Engineer: The target, a thioredoxin domain-containing protein from the Burkholderia cepacia complex, ends in a tryptophan, and our binder, a nanobody, starts out gathered around it.

The target sequence is: MLKVESPAQLSGQVLTASKALLFLTKPGCPESPVVKDRLERIAGRNSSLVIAMADMSRVPGLATVLKVSQSPTVVLFRRGQRISELTGRMTGMQIQALVDSVHW

The starting nanobody is: QVQLQESGGGLVEAGGSLRLSCLGSGLTSSLVRMGWFRQAPGKEREFVASIGWRSGSTNYADSVKGRFTISRDNAKNTVYLQMSSLKPEDTAVYYCAGKDLREGDVWGQGTQVTVSS

Predicted structure:
Amino acid sequence: MLKVESPAQLSGQVLTASKALLFLTKPGCPESPVVKDRLERIAGRNSSLVIAMADMSRVPGLATVLKVSQSPTVVLFRRGQRISELTGRMTGMQIQALVDSVHW
Amino acid sequence: QVQLQESGGGLVEAGGSLRLSCLGSGLTSSLVRMGWFRQAPGKEREFVASIGWRSGSTNYADSVKGRFTISRDNAKNTVYLQMSSLKPEDTAVYYCAGKDLREGDVWGQGTQVTVSS
């Protein structure tokens, strides 16, 4: 899983992918370890899927640019375009359904 | 439970325009995209257009790019498909669809669009 620590990494390593999930978290979010594990399992089944994470507290302006205030949030991108997102408690099935929305 | 109701289908001459509407009820925060699919007689259902319910991002099948426009009015729980420069090949039943992360794919009952030459 990529760690996004700057806007340049976002644009250069995540938004260039044909499809990507960006996991946005904050310090102390109790769901973060579970979401990270679920994302890694989904990426293991989807070789073309890039997965990345960012701590919104450590990447200034990222939450504002993406219009995300809650943790956890997972955003689906297709060729740099924001397609769909999921916020709060999420199951592996819901994350897979989010990935499947790339075809829409 | 999410329910979708299409309207606006009908008969139109080639080169003409129609606007389809899809009214949603029971929508929740788990809805991520809404869109339109179509099925012509003897063919498989095919993607037409979609819009991100919150993001507003659009996607179009190559066959309709430049002719069809999808839009949404979240306050009215409605998605629109503005169809212009219609061709006989656009004749199909048009289905409103929603991608809901809890309920899965949700479908309307369809509305017939017939384009005559």
């Amino acid at each position: 899983m990529l760690k996004v620590e700057s806007p340049a990494q976002l644009s250069g390593q995540v938004l260039t992918a044909s499809k990507a999930l960006l996991f946005l978290t904050k310090p102390g979010c109790p769901e973060s370890p579970v979401v990270k594990d679920r994302l890694e399992r989904i990426a293991g089944r989807n070789s073309s899927l890039v997965i990345a994470m960012a701590d919104m507290s450590r990447v200034p302006g990222l939450a504002t640019v993406l219009k995300v205030s809650q943790s956890p949030t997972v955003v689906l991108f297709r060729r740099g375009q924001r397609i769909s997102e999921l916020t709060g408690r999420m199951t592996g099935m819901q994350i897979q359904a989010l990935v499947d929305s790339v075809h829409w | 439970q999410v329910q979708l109701q299409e309207s606006g289908g009908g008969l139109v001459e080639a080169g003409g325009s129609l606007r389809l509407s899809c009214l949603g009820s029971g929508l929740t925060s788990s809805l991520v995209r809404m869109g339109w699919f179509r099925q012509a007689p003897g063919k498989e259902r095919e993607f037409v257009a979609s819009i991100g319910w919150r993001s507003g991002s659009t996607n179009y099948a190559d066959s309709v790019k430049g002719r069809f426009t999808i839009s949404r009015d979240n306050a009215k729980n409605t998605v629109y498909l503005q169809m212009s420069s219609l061709k006989p090949e656009d004749t199909a039943v048009y289905y409103c669809a929603g991608k809901d992360l809890r309920e899965g794919d949700v479908w309307g009952q369809g509305t017939q669009v017939t384009v005559s030459s």

How do they meet?

Analyst: Every structure and binding effect here is computed, not measured. Numbering runs sequentially along each chain, with no antibody scheme. The target's W104 lies against binder R33 in CDR1, F37 and F47 in the framework, S50 and N59 in CDR2, and A97, K99 and D105 in CDR3. CDR2 also follows the target strand from Q81 to E85, while binder L101 rests on target L86, A97 and L98.

Engineer: What does S to N at position 55, in CDR2, do?

Analyst: It is predicted to weaken binding. The serine hydrogen-bonds to the backbone of target I83. Asparagine may be unable to reproduce that bond, but the variant has no reliable placement to check.

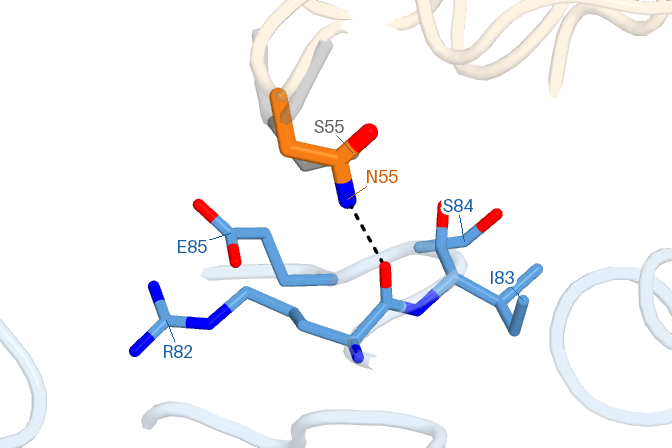
S to N at position 55 beside target R82, I83, S84 and E85, with the old side chain gray, the new one orange and target residues blue. Only one of the repeated predictions is pictured each time, with dashes for its possible hydrogen bonds; a bond that most other predictions lack is treated as absent in the text.

Engineer: And G to W at position 98, in CDR3?

Analyst: Predicted affinity decreases sharply. The glycine only grazes target W104, and with tryptophan the model finds no dependable complex. The neighbors on both sides contact W104, so a large ring may disturb their arrangement.

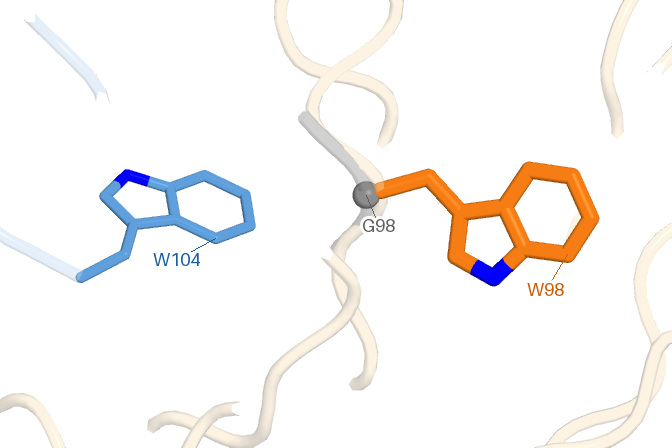
G to W at position 98, with target W104.

Engineer: What about D to W at position 105, also in CDR3?

Analyst: That is expected to hurt badly. The aspartate lies against target W104, whereas the variant's position is uncertain. Tryptophans can stack, but there may be no room for another ring here.

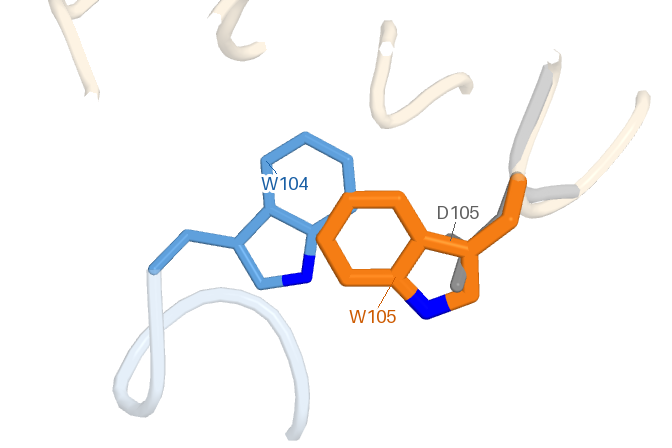
D to W at position 105 near target W104, with the variant laid onto the earlier design's pose.

Engineer: Suppose a step pairs S to N at position 55 with A to P at position 97.

Analyst: The pair is computed to be unfavorable. Nothing trustworthy replaces the serine's bond to target I83 or the alanine's contact with target W104. The asparagine is already unfavorable alone, so proline's share is unclear.

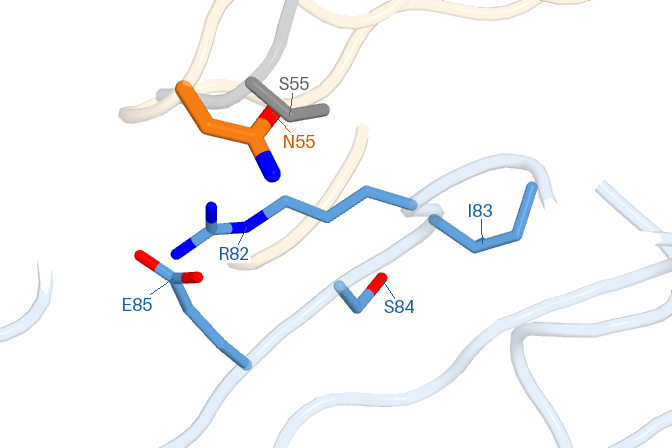
S to N at position 55, with target R82, I83, S84 and E85.

Engineer: How about S to R at position 55 with G to I at position 98?

Analyst: That design is less likely to bind, by the model. Arginine trades the bond to target I83 for one to the backbone of target K67 and a salt bridge with target E85, but it presses against the similarly charged target R82. Isoleucine still only brushes target W104. Binder K99 gains contact with target D100, while binder S57 leaves target Q81 and binder D105 leaves W104. Repulsion or lost packing could outweigh the gains, and neither edit can be singled out.

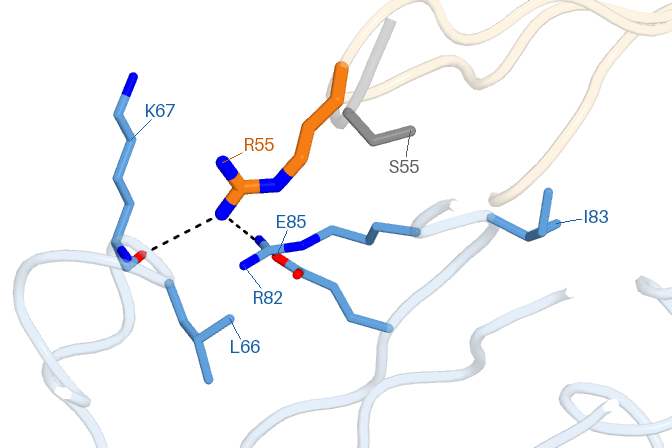
S to R at position 55, with target L66, K67, R82, I83 and E85.

Engineer: And S to W at position 55?

Analyst: This edit is predicted to strengthen binding, and it enters the working design. In place of the bond to target I83, tryptophan lies against target K67, R82 and E85 and hydrogen-bonds to E85. Those charged side chains have carbon stems that probably suit a broad, neutral ring, and the ring's NH can donate to a carboxylate.

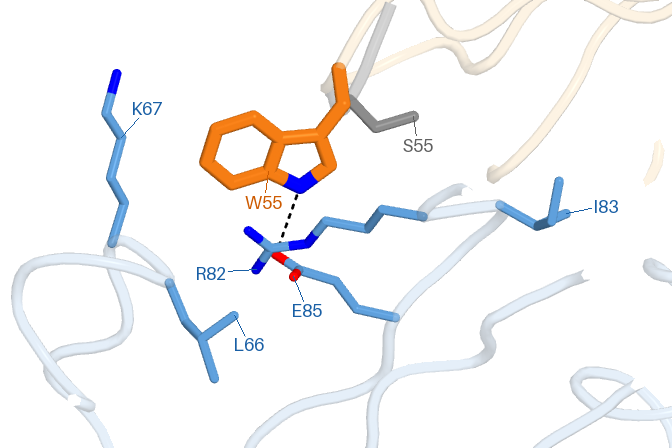
S to W at position 55, with target L66, K67, R82, I83 and E85.

Engineer: With W55 in place, what does D to Y at position 105 do?

Analyst: It is computed to be strongly unfavorable. The aspartate's contact with target W104 gives way to an unsettled complex. Tyrosine and tryptophan fare alike, suggesting that this position needs a smaller side chain, a negative charge, or both.

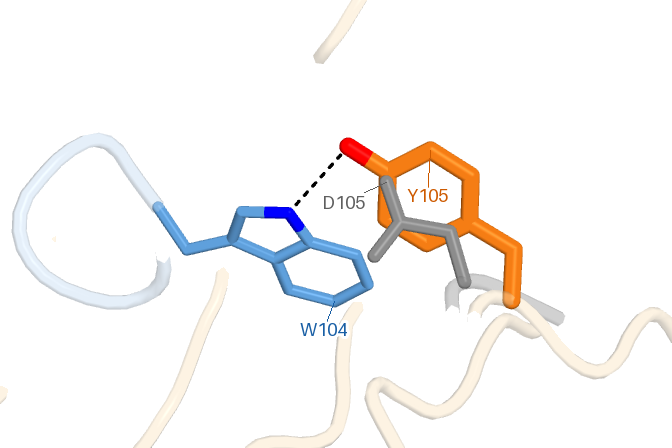
D to Y at position 105, with target W104.

Engineer: What about G to D at position 52, in CDR2?

Analyst: Predicted affinity decreases greatly. Glycine sits just within reach of target I83, and the variant cannot be placed with confidence. A carboxylate beside that hydrophobic residue could be costly, as could any added bulk.

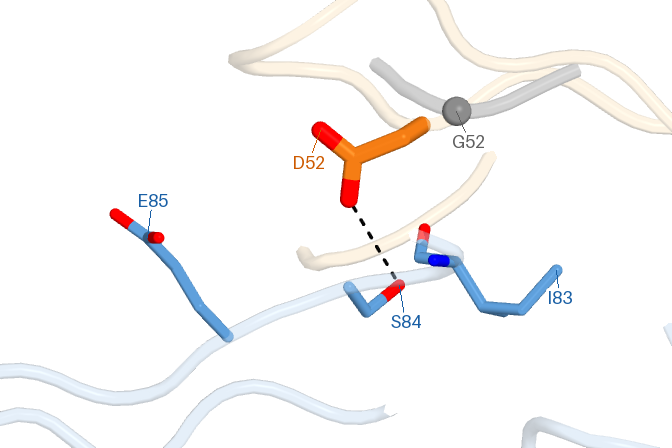
G to D at position 52, with target I83, S84 and E85.

Engineer: Take R to V at position 33 together with L to K at position 101.

Analyst: By the model, that variant is far less likely to bind. R33 contacts target I83 and W104 and bonds to the I83 backbone, while L101 covers target L86, A97 and L98. No credible arrangement emerges after the edits. Valine lacks arginine's reach and lysine brings charge to a hydrophobic patch, so either could be responsible.

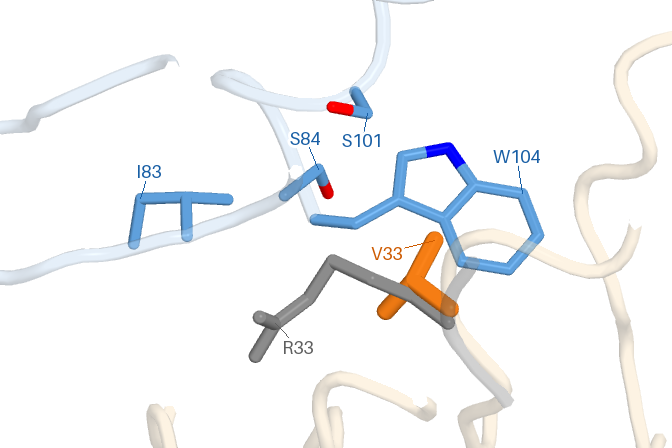
R to V at position 33 near target I83, S84, S101 and W104, with the variant laid onto the earlier design's pose.

Engineer: And S to G at position 50 with T to M at position 58?

Analyst: Together they are expected to help, and both join the working design. The contacts don't readily explain it. Glycine gives up the serine's packing and backbone bond with target W104, and binder N59 loses its bond there too. Methionine, like threonine, hardly meets target Q81. Binder R33 and K99 do gain contact with target S101 and D100, respectively, so the binder may settle closer to that helix. Neither edit can take the credit alone.

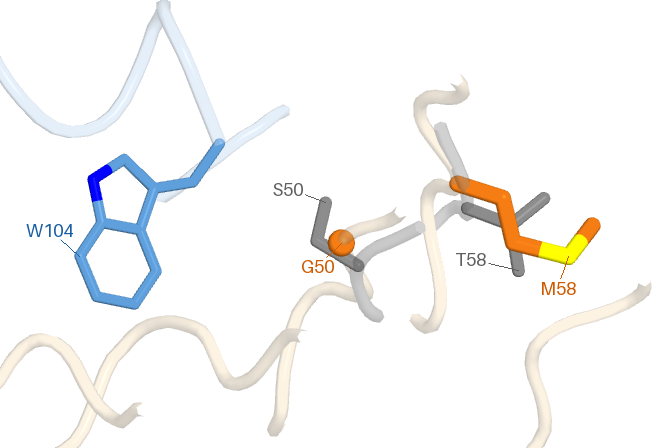
S to G at position 50 and T to M at position 58, with target W104.

Engineer: What does V to A at position 32, in CDR1, do?

Analyst: Predicted affinity increases, so the alanine is carried forward. Valine rests on target S84, whereas alanine only skims I83 and S84. Binder K99 loses target D100, but binder R102 gains hydrogen bonds to target Q94 and to the backbone of target T87 and R89. The smaller side chain may allow a shift that brings CDR3 within reach of them.

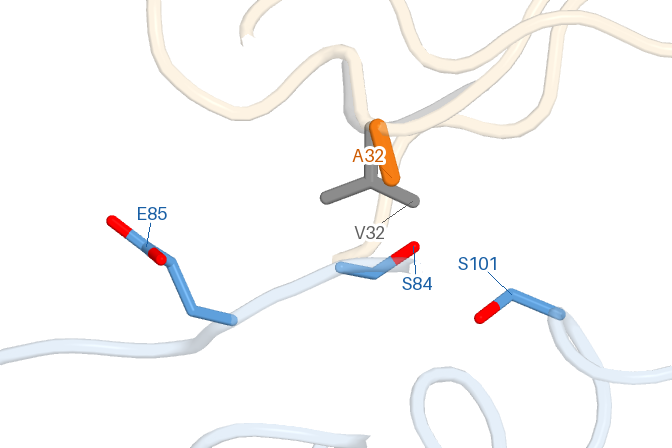
V to A at position 32, with target S84, E85 and S101.

Engineer: And A to S at position 97?

Analyst: It is expected to hurt. Both side chains lie against target W104, so the contacts show no cause. A hydroxyl may simply suit that ring's surroundings less well than a plain methyl.

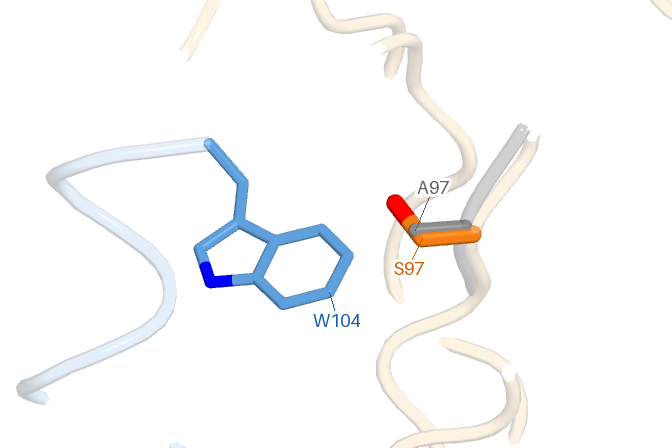
A to S at position 97, with target W104.

Engineer: What of a step combining G to I at position 50 and G to Y at position 98?

Analyst: It is predicted to weaken binding severely. Both glycines lie at the fringe of target W104. The variant docks differently, with isoleucine against target T16 and tyrosine making no consistent contact. Added bulk plausibly crowds W104 out, though the edits' effects can't be separated.

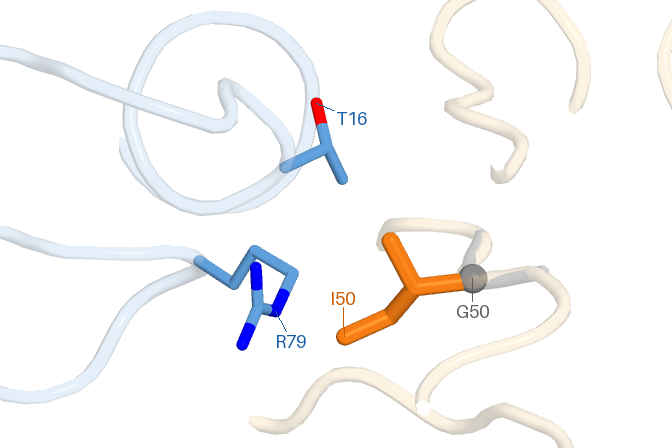
G to I at position 50 near target T16 and R79, with the old binder laid onto the new pose.

Engineer: How does G to L at position 52 fare?

Analyst: It is computed to be unfavorable. Leucine makes fuller contact with target I83 than glycine does, but binder R33 stops packing against target I83 and S101. R33 also gains backbone bonds to target S101 and V102 and moves away from the positive target R78, so the picture is mixed. Taken with the aspartate result, it suggests little room for a side chain here.

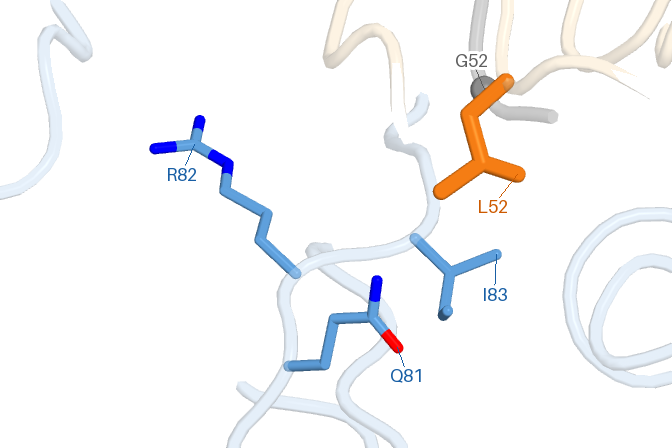
G to L at position 52, with target Q81, R82 and I83.

Engineer: And S to M at position 57, in CDR2?

Analyst: Predicted affinity decreases. Serine hydrogen-bonds to the backbone of target R82, while methionine instead leans on target Q81 and I83, and binder N59 loses its contact with target R78. The new packing apparently does not repay those losses.

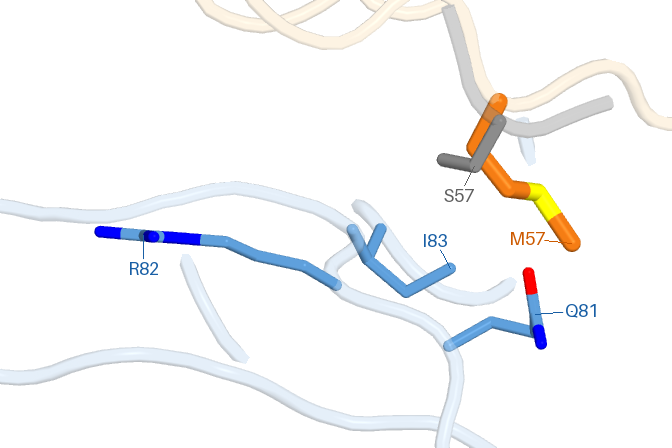
S to M at position 57, with target Q81, R82 and I83.

Engineer: What happens with W to S at position 55?

Analyst: That is expected to hurt a great deal. The ring contacts target K67 and R82 and bonds to target E85, and without it the model has no convincing placement. Serine does bond to the target in the starting design, so the later edits may depend on the tryptophan.

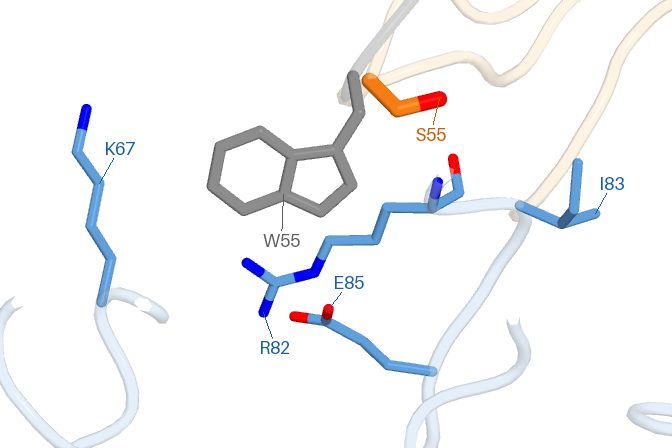
W to S at position 55 near target K67, R82, I83 and E85, with the variant laid onto the earlier design's pose.

Engineer: Which design comes out best overall?

Analyst: The working design, with V to A at position 32, S to G at position 50, S to W at position 55 and T to M at position 58. By the model, it is far more likely to bind than the start, and its interface is predicted with confidence.

Its sequence is: QVQLQESGGGLVEAGGSLRLSCLGSGLTSSLARMGWFRQAPGKEREFVAGIGWRWGSMNYADSVKGRFTISRDNAKNTVYLQMSSLKPEDTAVYYCAGKDLREGDVWGQGTQVTVSS

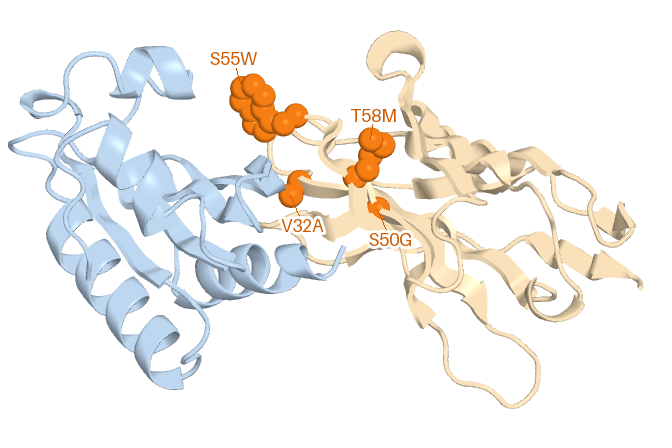
The whole final complex, with the target pale blue, the binder pale orange and side chains that differ from the start as orange spheres.

Engineer: So what does this target want from a binder?

Analyst: The predictions favor a pocket for target W104, lined by binder R33, F37, F47, N59, A97, K99 and D105, with glycines nearby at 50 and 98. Along the target strand, they favor a broad, neutral ring at binder position 55, a backbone-bonding serine at 57 and small residues at 32 and 52, while binder R54 keeps a salt bridge with target E85. In CDR3, the favored design covers the target's hydrophobic patch with L101 and reaches target T87, R89 and Q94 with R102.

They argue against aromatic rings at binder positions 98 and 105, aspartate or leucine at 52, asparagine or serine at 55, methionine at 57 and serine at 97. Bulk at 50, arginine at 55 and the loss of R33 or L101 also look unfavorable, though that evidence comes only from paired edits.